# Shaping a helical minibinder against a Pvc16 N-terminal domain protein

The target was a Pvc16 N-terminal domain-containing protein from Cytophagales, and the sequence used may be just one domain of it. The site took in two helical stretches and the strands and loops beside them, and the binder was a 92-residue helical miniprotein. All structures and changes in binding described here were computed, and none was checked by experiment.

Target sequence: MIYSVLNIIGERLNFYLKNRFALGEDKVILSNIVNQDGSLAITESDKVVITLVNIQEETITSRLNSTVNMARPINLNIYVMCSAYFTDKNYPEALKFLSATLSFFQANCVFTHSNTPDLNRNIEKLTFEIVNQDLQNQSHLWGTLGGKYLPSILYKVRMVTVQEGNFEDDYTRVSGFSSII

Starting binder: SPLSPEELEDIEIYKEAMRRQAGNSPFLNFLVDNLKDIVKDPPTKEEFEEFLKQQGMSAADFAALQQSGDEEALVEFLKKYKAFLEKKRAAQ

Modelled complex:
């Protein structure tokens, strides 16, 4: 499910960028920035890179005894970084594509089945919101890239799952945290 | 070569978004404030490595600075690096 969400995000952004700039090839890739050993994970330059940074679960739980067996929808907060990994001479180009990325998600801040036909049937919607960058992730990327600033935007993607049950009297939040570059 | 009006607009759009994402972080705001200079004349890996040597810093020393979370020290490091780059490029 998570990879299908990342793929859908990448596909919709790629379609937008290709049409807006009349590109002959794909512009968006899914990748980590660095491998676990600290080496560069990106194999292509001059791309907008989508990176999974973190996942947090939100669980809504009913406390009614008569509803103990009901399935509960799980809302996920998926932290996705869109970055522009371009050659050093291409910073204006990198910011052109990041500016377009900002415009795309500002205009398309909710993905539903009506605007995203390939959205997984178990997902009611995705919502997109810019959130604060993690200082330690950004300084780590800056240092790992040899003092090269990596222009990026961090989105919180809220995944709302399709509801099968009708009774939601209690709510419990479950949160997890991990950092990935 | 000079930046086009469209490129300057893209820089400003991205700077606005980055200020929203930076919150009150002095480190991230320092990077935003210097974005135009970074775009015009980007630092190289060789320049960064030369600067570390000049400061008497190993890669491990720099990594420790990053992991400290000490934003004032990171901003001071960046200010010194900026001054190093300006001096080096004025001598060319």
């Amino acid at each position: 499910m998570i990879y299908s969400v990342l793929n859908i995000i990448g596909e919709r952004l790629n379609f937008y960028l290709k049409n807006r700039f009349a590109l002959g090839e794909d512009k968006v890739i899914l990748s980590n920035i660095v491998n676990q050993d600290g080496s560069l994970a990106i194999t292509e330059s001059d791309k907008v890179v989508i990176t999974l940074v973190n996942i947090q679960e939100e669980t809504i739980t009913s406390r009614l005894n008569s509803t103990v067996n009901m399935a509960r929808p799980i809302n996920l907060n998926i932290y996705v970084m869109c970055s522009a990994y371009f050659t050093d001479k291409n910073y204006p180009e990198a910011l052109k594509f990041l500016s377009a990325t900002l415009s795309f998600f500002q205009a398309n801040c909710v993905f539903t089945h009506s605007n995203t036909p390939d959205l997984n049937r178990n997902i009611e919607k995705l919502t997109f919101e810019i959130v604060n960058q993690d200082l330690q992730n950004q300084s780590h990327l800056w240092g790992t890239l040899g003092g090269k600033y990596l222009p990026s935007i961090l989105y919180k993607v809220r995944m709302v799952t399709v509801q099968e049950g009708n009774f939601e009297d209690d709510y419990t939040r479950v949160s997890g945290f991990s950092s990935i570059i | 070569s000079p930046l086009s009006p469209e490129e300057l607009e893209d820089i400003e759009i991205y700077k606005e978004a980055m200020r929203r994402q930076a919150g009150n972080s002095p480190f991230l705001n320092f990077l935003v404030d210097n974005l135009k200079d970074i775009v015009k004349d980007p630092p190289t890996k060789e320049e960064f490595e030369e600067f570390l040597k000049q400061q008497g810093m190993s890669a491990a020393d720099f990594a420790a600075l990053q992991q400290s979370g000490d934003e004032e020290a990171l901003v001071e490091f960046l200010k010194k690096y900026k001054a190093f780059l300006e001096k080096k490029r004025a001598a060319q």

At the start, binder helix 1 lay along target Leu95, Ser99 and Leu102, with its Tyr14 and Gln21 hydrogen bonding to the target's strand backbone. Helix 2 ran from target Leu135 past Tyr149 to Tyr91, and helices 3 to 5 gathered around target Trp142.

## Helix 4 and the binder's surface

The first trial combined K36E and A63E, and the modelled interaction got stronger. Neither position, in helices 2 and 4 respectively, touched the target consistently before or after. Elsewhere, binder Gln66 gained packing against target Ser139, while binder Ile11 left target Leu95. The added negative charge may have helped, but the contacts offered no clear explanation. Both substitutions were kept.

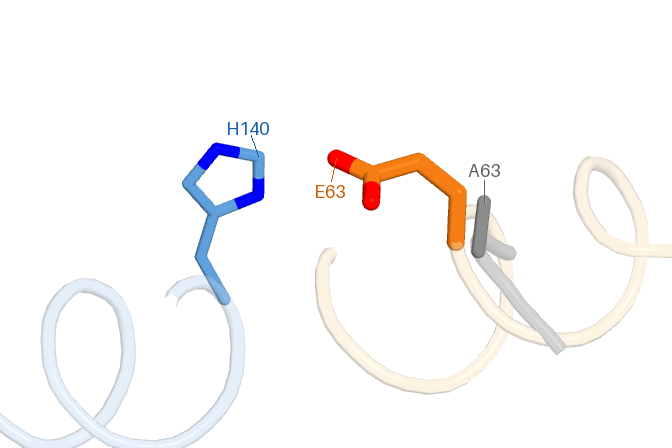
A63E and target His140, with the old side chain in gray, the new one in orange and the target in blue. The close-ups each come from a single predicted structure, whose polar contacts are dashed; some don't hold up in repeat predictions, and the text doesn't count them.

Q66M, in trial 2, gave a better predicted binder. The glutamine had packed against target Ser139 and hydrogen bonded to its backbone. Methionine still touched that serine, bonded to it through its own backbone, and also reached target Trp142 and Gly143. Next door, binder Gln67 gained a hydrogen bond to target His140. Glycine leaves a hollow on a helix surface, and a long, flexible, nonpolar side chain probably suited this one beside the indole ring. With Met66 added, this became the best design so far and the basis for what followed.

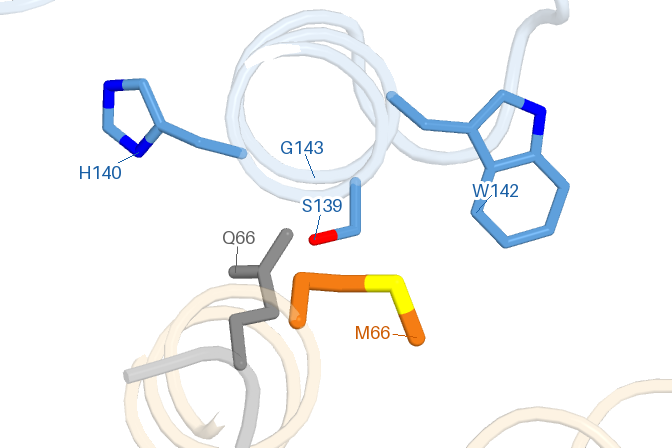
Q66M with target Ser139, His140, Trp142 and Gly143.

Trial 3 paired V39W with M66L, and the modelled interaction became much weaker. In helix 2, tryptophan kept the valine's contacts with target Tyr91 and Pro92, added Leu95 and hydrogen bonded to the Pro92 backbone. Leucine at binder position 66, however, touched only target Ser139, giving up Trp142 and Gly143. The extra contacts at one site evidently did not rescue the pair.

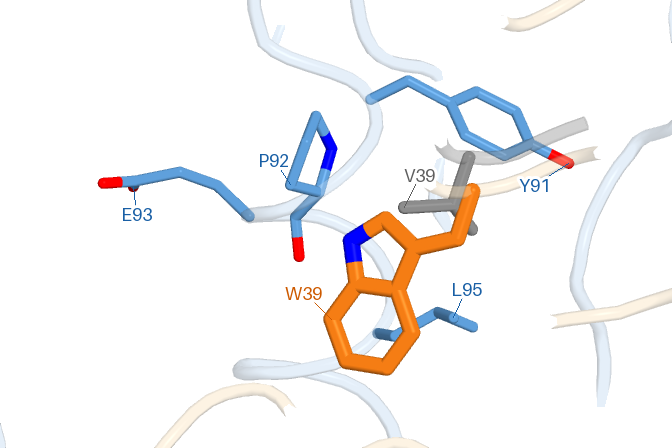
V39W with target Tyr91, Pro92, Glu93 and Leu95.

## Around target Leu135 and along helix 1

I13F and L74F, tried together in trial 4, were predicted to be severely damaging. Binder Ile13 had rested on target Ser99, and Leu74, in helix 5, on target Leu135 and Ser139. The variant could not be placed reliably on the target, so its contacts were unknown. Either ring may have been too bulky for a space that had held an aliphatic side chain.

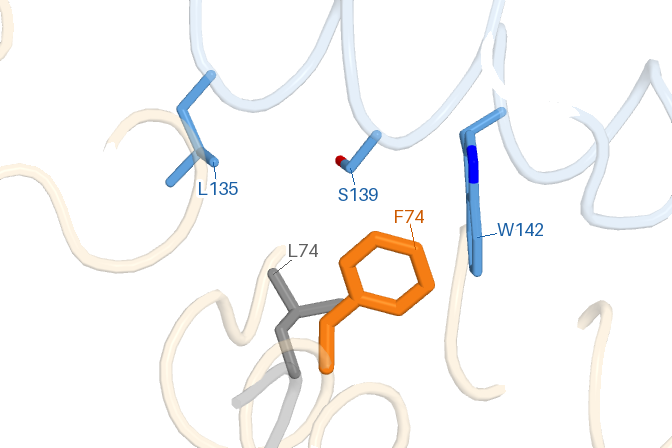
L74F, with the variant laid onto the earlier design's pose, beside target Leu135, Ser139 and Trp142.

In trial 5, L28Q with S68G made a poorer predicted binder. Leu28, in helix 2, had packed against target Leu135 and Gln138, whereas glutamine only grazed Gln133 and Gln138. Glycine at binder position 68 lost a faint contact with target Gln136. Reduced nonpolar cover on Leu135 was one plausible cause, and glycine's tendency to loosen a helix was another.

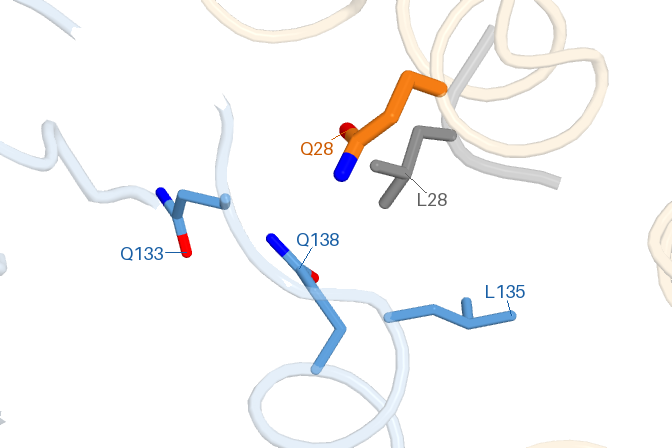
L28Q with target Gln133, Leu135 and Gln138.

The modelled interaction weakened with E7D in trial 6. Both glutamate and aspartate at this helix 1 position packed against target Pro92, so the contacts did not account for the change. Aspartate has the same charge but is shorter and less comfortable in a helix, which may have mattered.

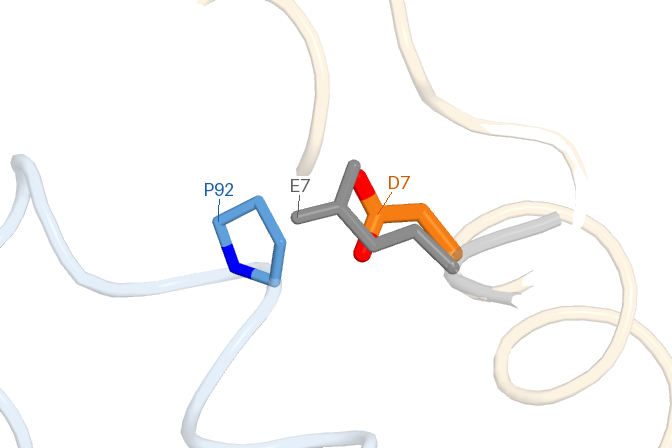
E7D with target Pro92.

L74M was predicted to be tolerated in trial 7, with no real change either way. Methionine only brushed target Leu135 and Ser139, where leucine had packed, while binder Gln21 picked up target Asn132. A nonpolar side chain of similar size seemed sufficient here, but it offered no advantage and Leu74 stayed.

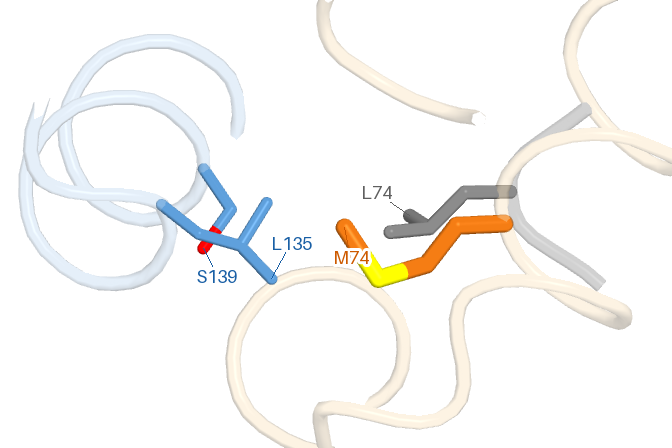
L74M with target Leu135 and Ser139.

Trial 8 introduced F27Y and L74E and produced a far poorer predicted binder. Binder Phe27 and Leu74 had both covered target Leu135 and Ser139. Tyrosine traded that packing for a hydrogen bond to target Trp142, and glutamate kept only a glancing contact with Ser139. Adding a hydroxyl and a charge to this largely nonpolar cluster probably cost more than the new bond returned, though the two effects could not be separated.

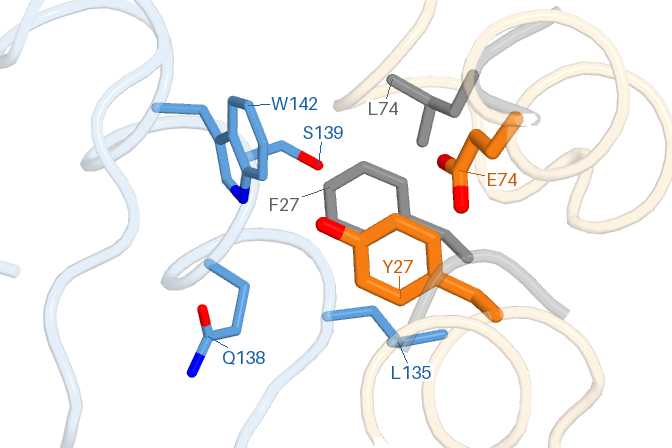
F27Y and L74E with target Leu135, Gln138, Ser139 and Trp142.

## Around target Trp142 and Tyr149

With L28M and F62V in trial 9, the modelled interaction got weaker. Methionine kept target Gln138 but lost Leu135. In helix 4, binder Phe62 had lain against target Trp142 and Gly143, and the smaller valine scarcely reached Gly143. Both substitutions preserved nonpolar character, which suggested that shape and reach mattered too.

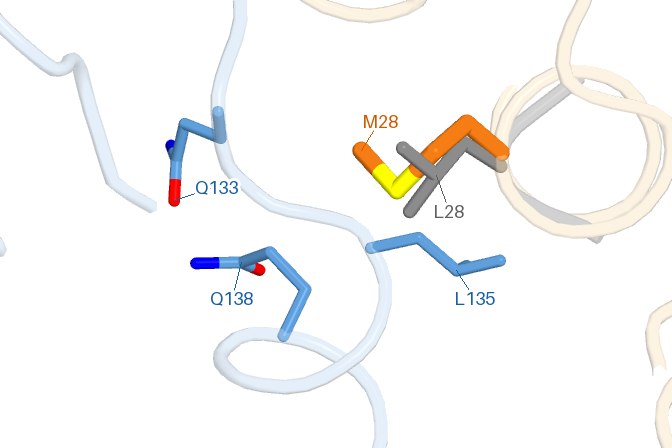
L28M with target Gln133, Leu135 and Gln138.

The pairing of M66E and E71P in trial 10 was predicted to be highly damaging. Glutamate at binder position 66 hydrogen bonded to target His140, but gave up methionine's packing on Ser139, Trp142 and Gly143, and binder Gln67 lost its own bond to the histidine. Proline removed Glu71's contact with target Leu135 and may also have disturbed helix 5.

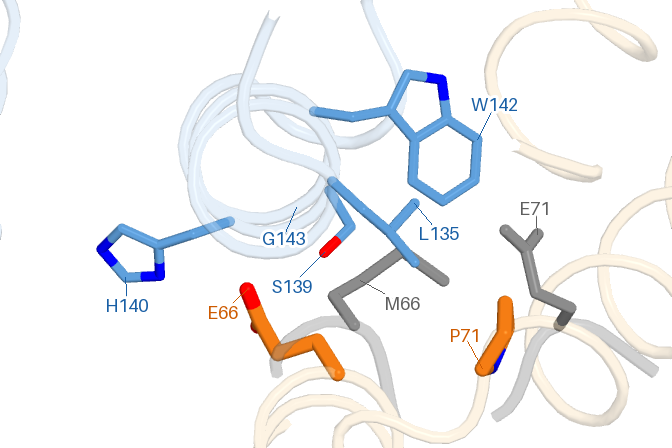
M66E and E71P with target Leu135, Ser139, His140, Trp142 and Gly143.

Trial 11, L31Y with F48T, left the modelled interaction much weaker. Tyrosine at binder position 31 packed against target Tyr149, as leucine had. Phe48, in helix 3, had covered target Gly146 and Gly147, and threonine made no lasting contact. Exposed glycine backbone can make a good seat for an aromatic ring, so losing that ring was a plausible cause, although crowding by the new tyrosine could not be excluded.

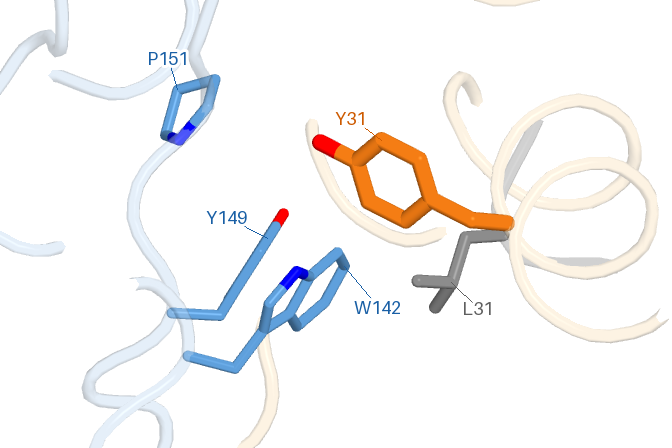
L31Y with target Trp142, Tyr149 and Pro151.

L3T and L31S gave a much poorer predicted binder in trial 12. Leu3, in the binder's opening loop, had only skimmed target Pro92, while Leu31 had packed against target Tyr149. Neither replacement held a contact. The small, polar serine seemed the likelier culprit because it removed more packing, but it was not tested alone.

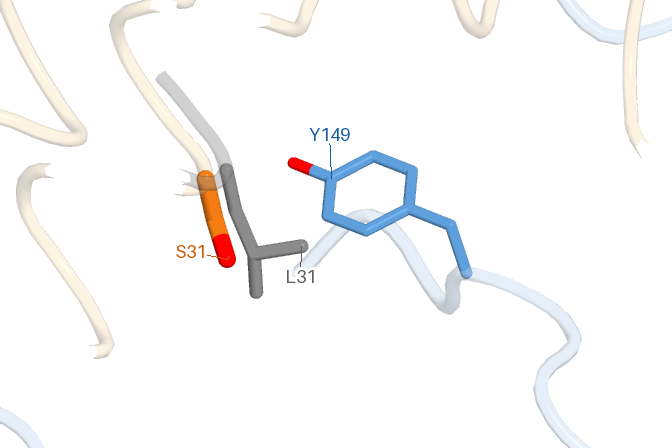
L31S with target Tyr149.

F77I was predicted to be damaging in trial 13. The phenylalanine in helix 5 had packed against target Trp142, and isoleucine no longer did. As this was the only substitution, it suggested that nonpolar character alone could not replace the ring's reach and flat face.

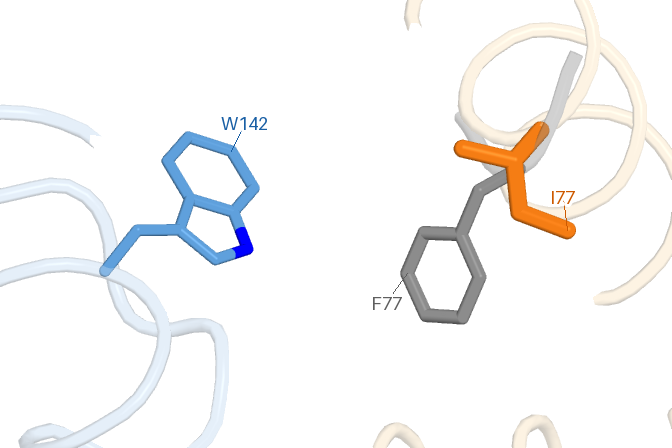
F77I with target Trp142.

Trial 14 tested M66L by itself, and the modelled interaction became weaker. Leucine again touched only target Ser139, losing the backbone hydrogen bond and the packing on Trp142 and Gly143, and binder Gln67 lost its bond to target His140. The shorter, branched side chain apparently could not follow methionine into the hollow. The decline was smaller than in trial 3, implying that V39W had added to the damage there.

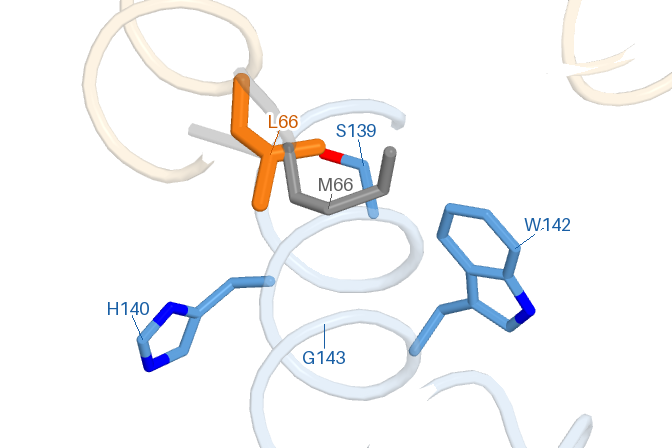
M66L with target Ser139, His140, Trp142 and Gly143.

## Helix 2 and the edges of the site

Combining L28F and V39K in trial 15 made a far poorer predicted binder. No trustworthy model of the complex emerged, so only the old contacts could be examined: binder Leu28 against target Leu135 and Gln138, and Val39 against target Tyr91 and Pro92. Extra bulk at the first position or charge at the second could have upset these nonpolar contacts.

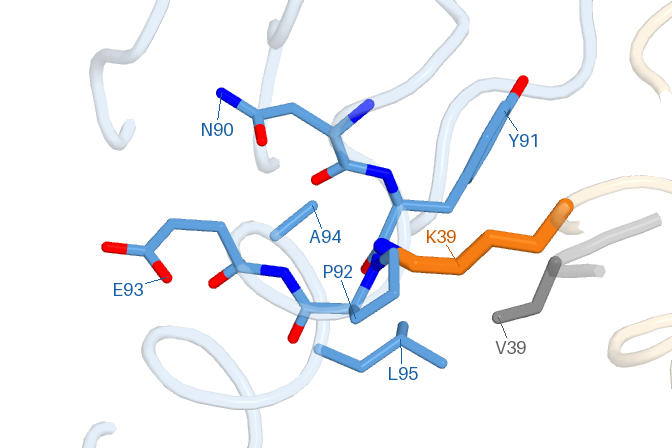
V39K, with the variant laid onto the earlier design's pose, beside target Asn90, Tyr91, Pro92, Glu93, Ala94 and Leu95.

In trial 16, E7F with L28K was predicted to be very damaging, and the binding arrangement was again uncertain. Phenylalanine replaced the glutamate that had touched target Pro92, and lysine put a charge where leucine had covered target Leu135. Every variant that replaced binder Leu28 had fared worse, though always with a second substitution present.

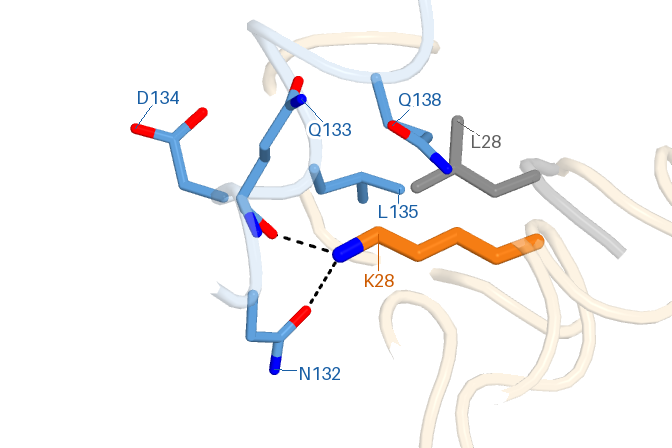
L28K with target Asn132, Gln133, Asp134, Leu135 and Gln138.

N24D and K45E, in trial 17, were predicted to be advantageous. Binder position 24, in a loop, had no persistent target contact before or after. In helix 3, Lys45 had made none either, but glutamate lightly touched target Lys89. The backbone of binder Pro43 gained a hydrogen bond to that lysine, and binder Leu28 gained packing on target Gln133. Replacing a positive charge with a negative one near Lys89 may have drawn this edge closer, but neither substitution could be credited alone. Both were kept.

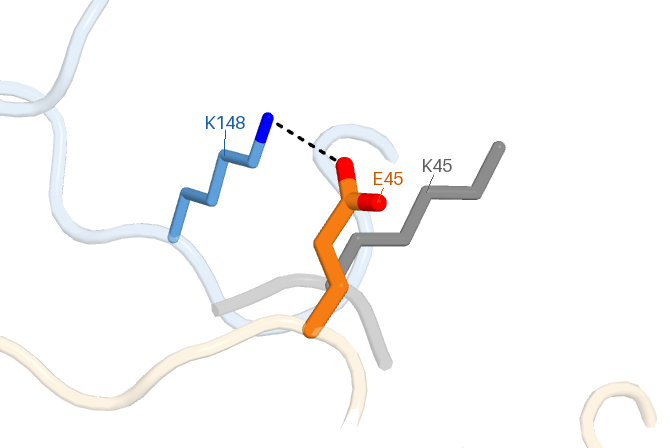
K45E with target Lys148.

## The whole interface

The best design overall carried N24D, K36E, K45E, A63E and Q66M. It was a much better predicted binder than the starting design, and its interface was modelled with confidence.

Final binder: SPLSPEELEDIEIYKEAMRRQAGDSPFLNFLVDNLEDIVKDPPTEEEFEEFLKQQGMSAADFEALMQSGDEEALVEFLKKYKAFLEKKRAAQ

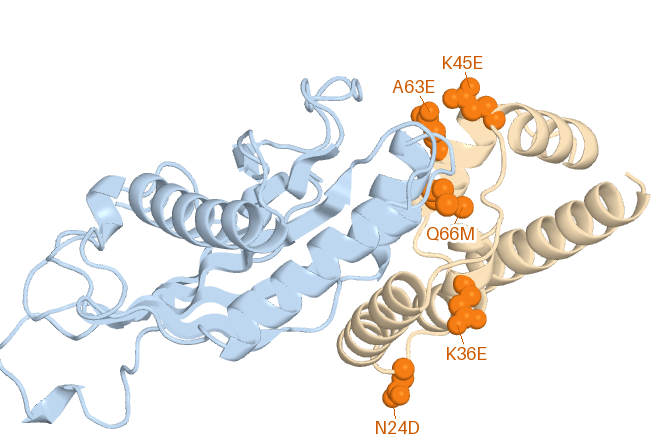
The final complex, with the target in pale blue, the binder in pale orange and the side chains that differ from the start as orange spheres.

The predictions favored a long, unbranched methionine at binder position 66, against target Trp142 and Gly143, over glutamine or leucine. They also favored phenylalanine over isoleucine at binder position 77, although its contact with Trp142 was not retained in the final model, and glutamate over aspartate at position 7. Leucine and methionine served about equally at position 74.

Paired trials supported, less directly, keeping binder Phe48 and Phe62 over the target's glycines, Phe27 and Leu28 near target Leu135 and Gln138, Leu31 on target Tyr149, and a compact Val39 against target Tyr91 and Pro92. Binder Asp10, Tyr14 and Gln21 supplied hydrogen bonds in both the starting and final models, but were never varied.

Overall, the predictions favored closely fitted nonpolar side chains in the middle of the interface and acidic ones around its edge. They argued against adding charge or bulk to the packed positions, shrinking the aromatic residues, or trading packing for a hydrogen bond.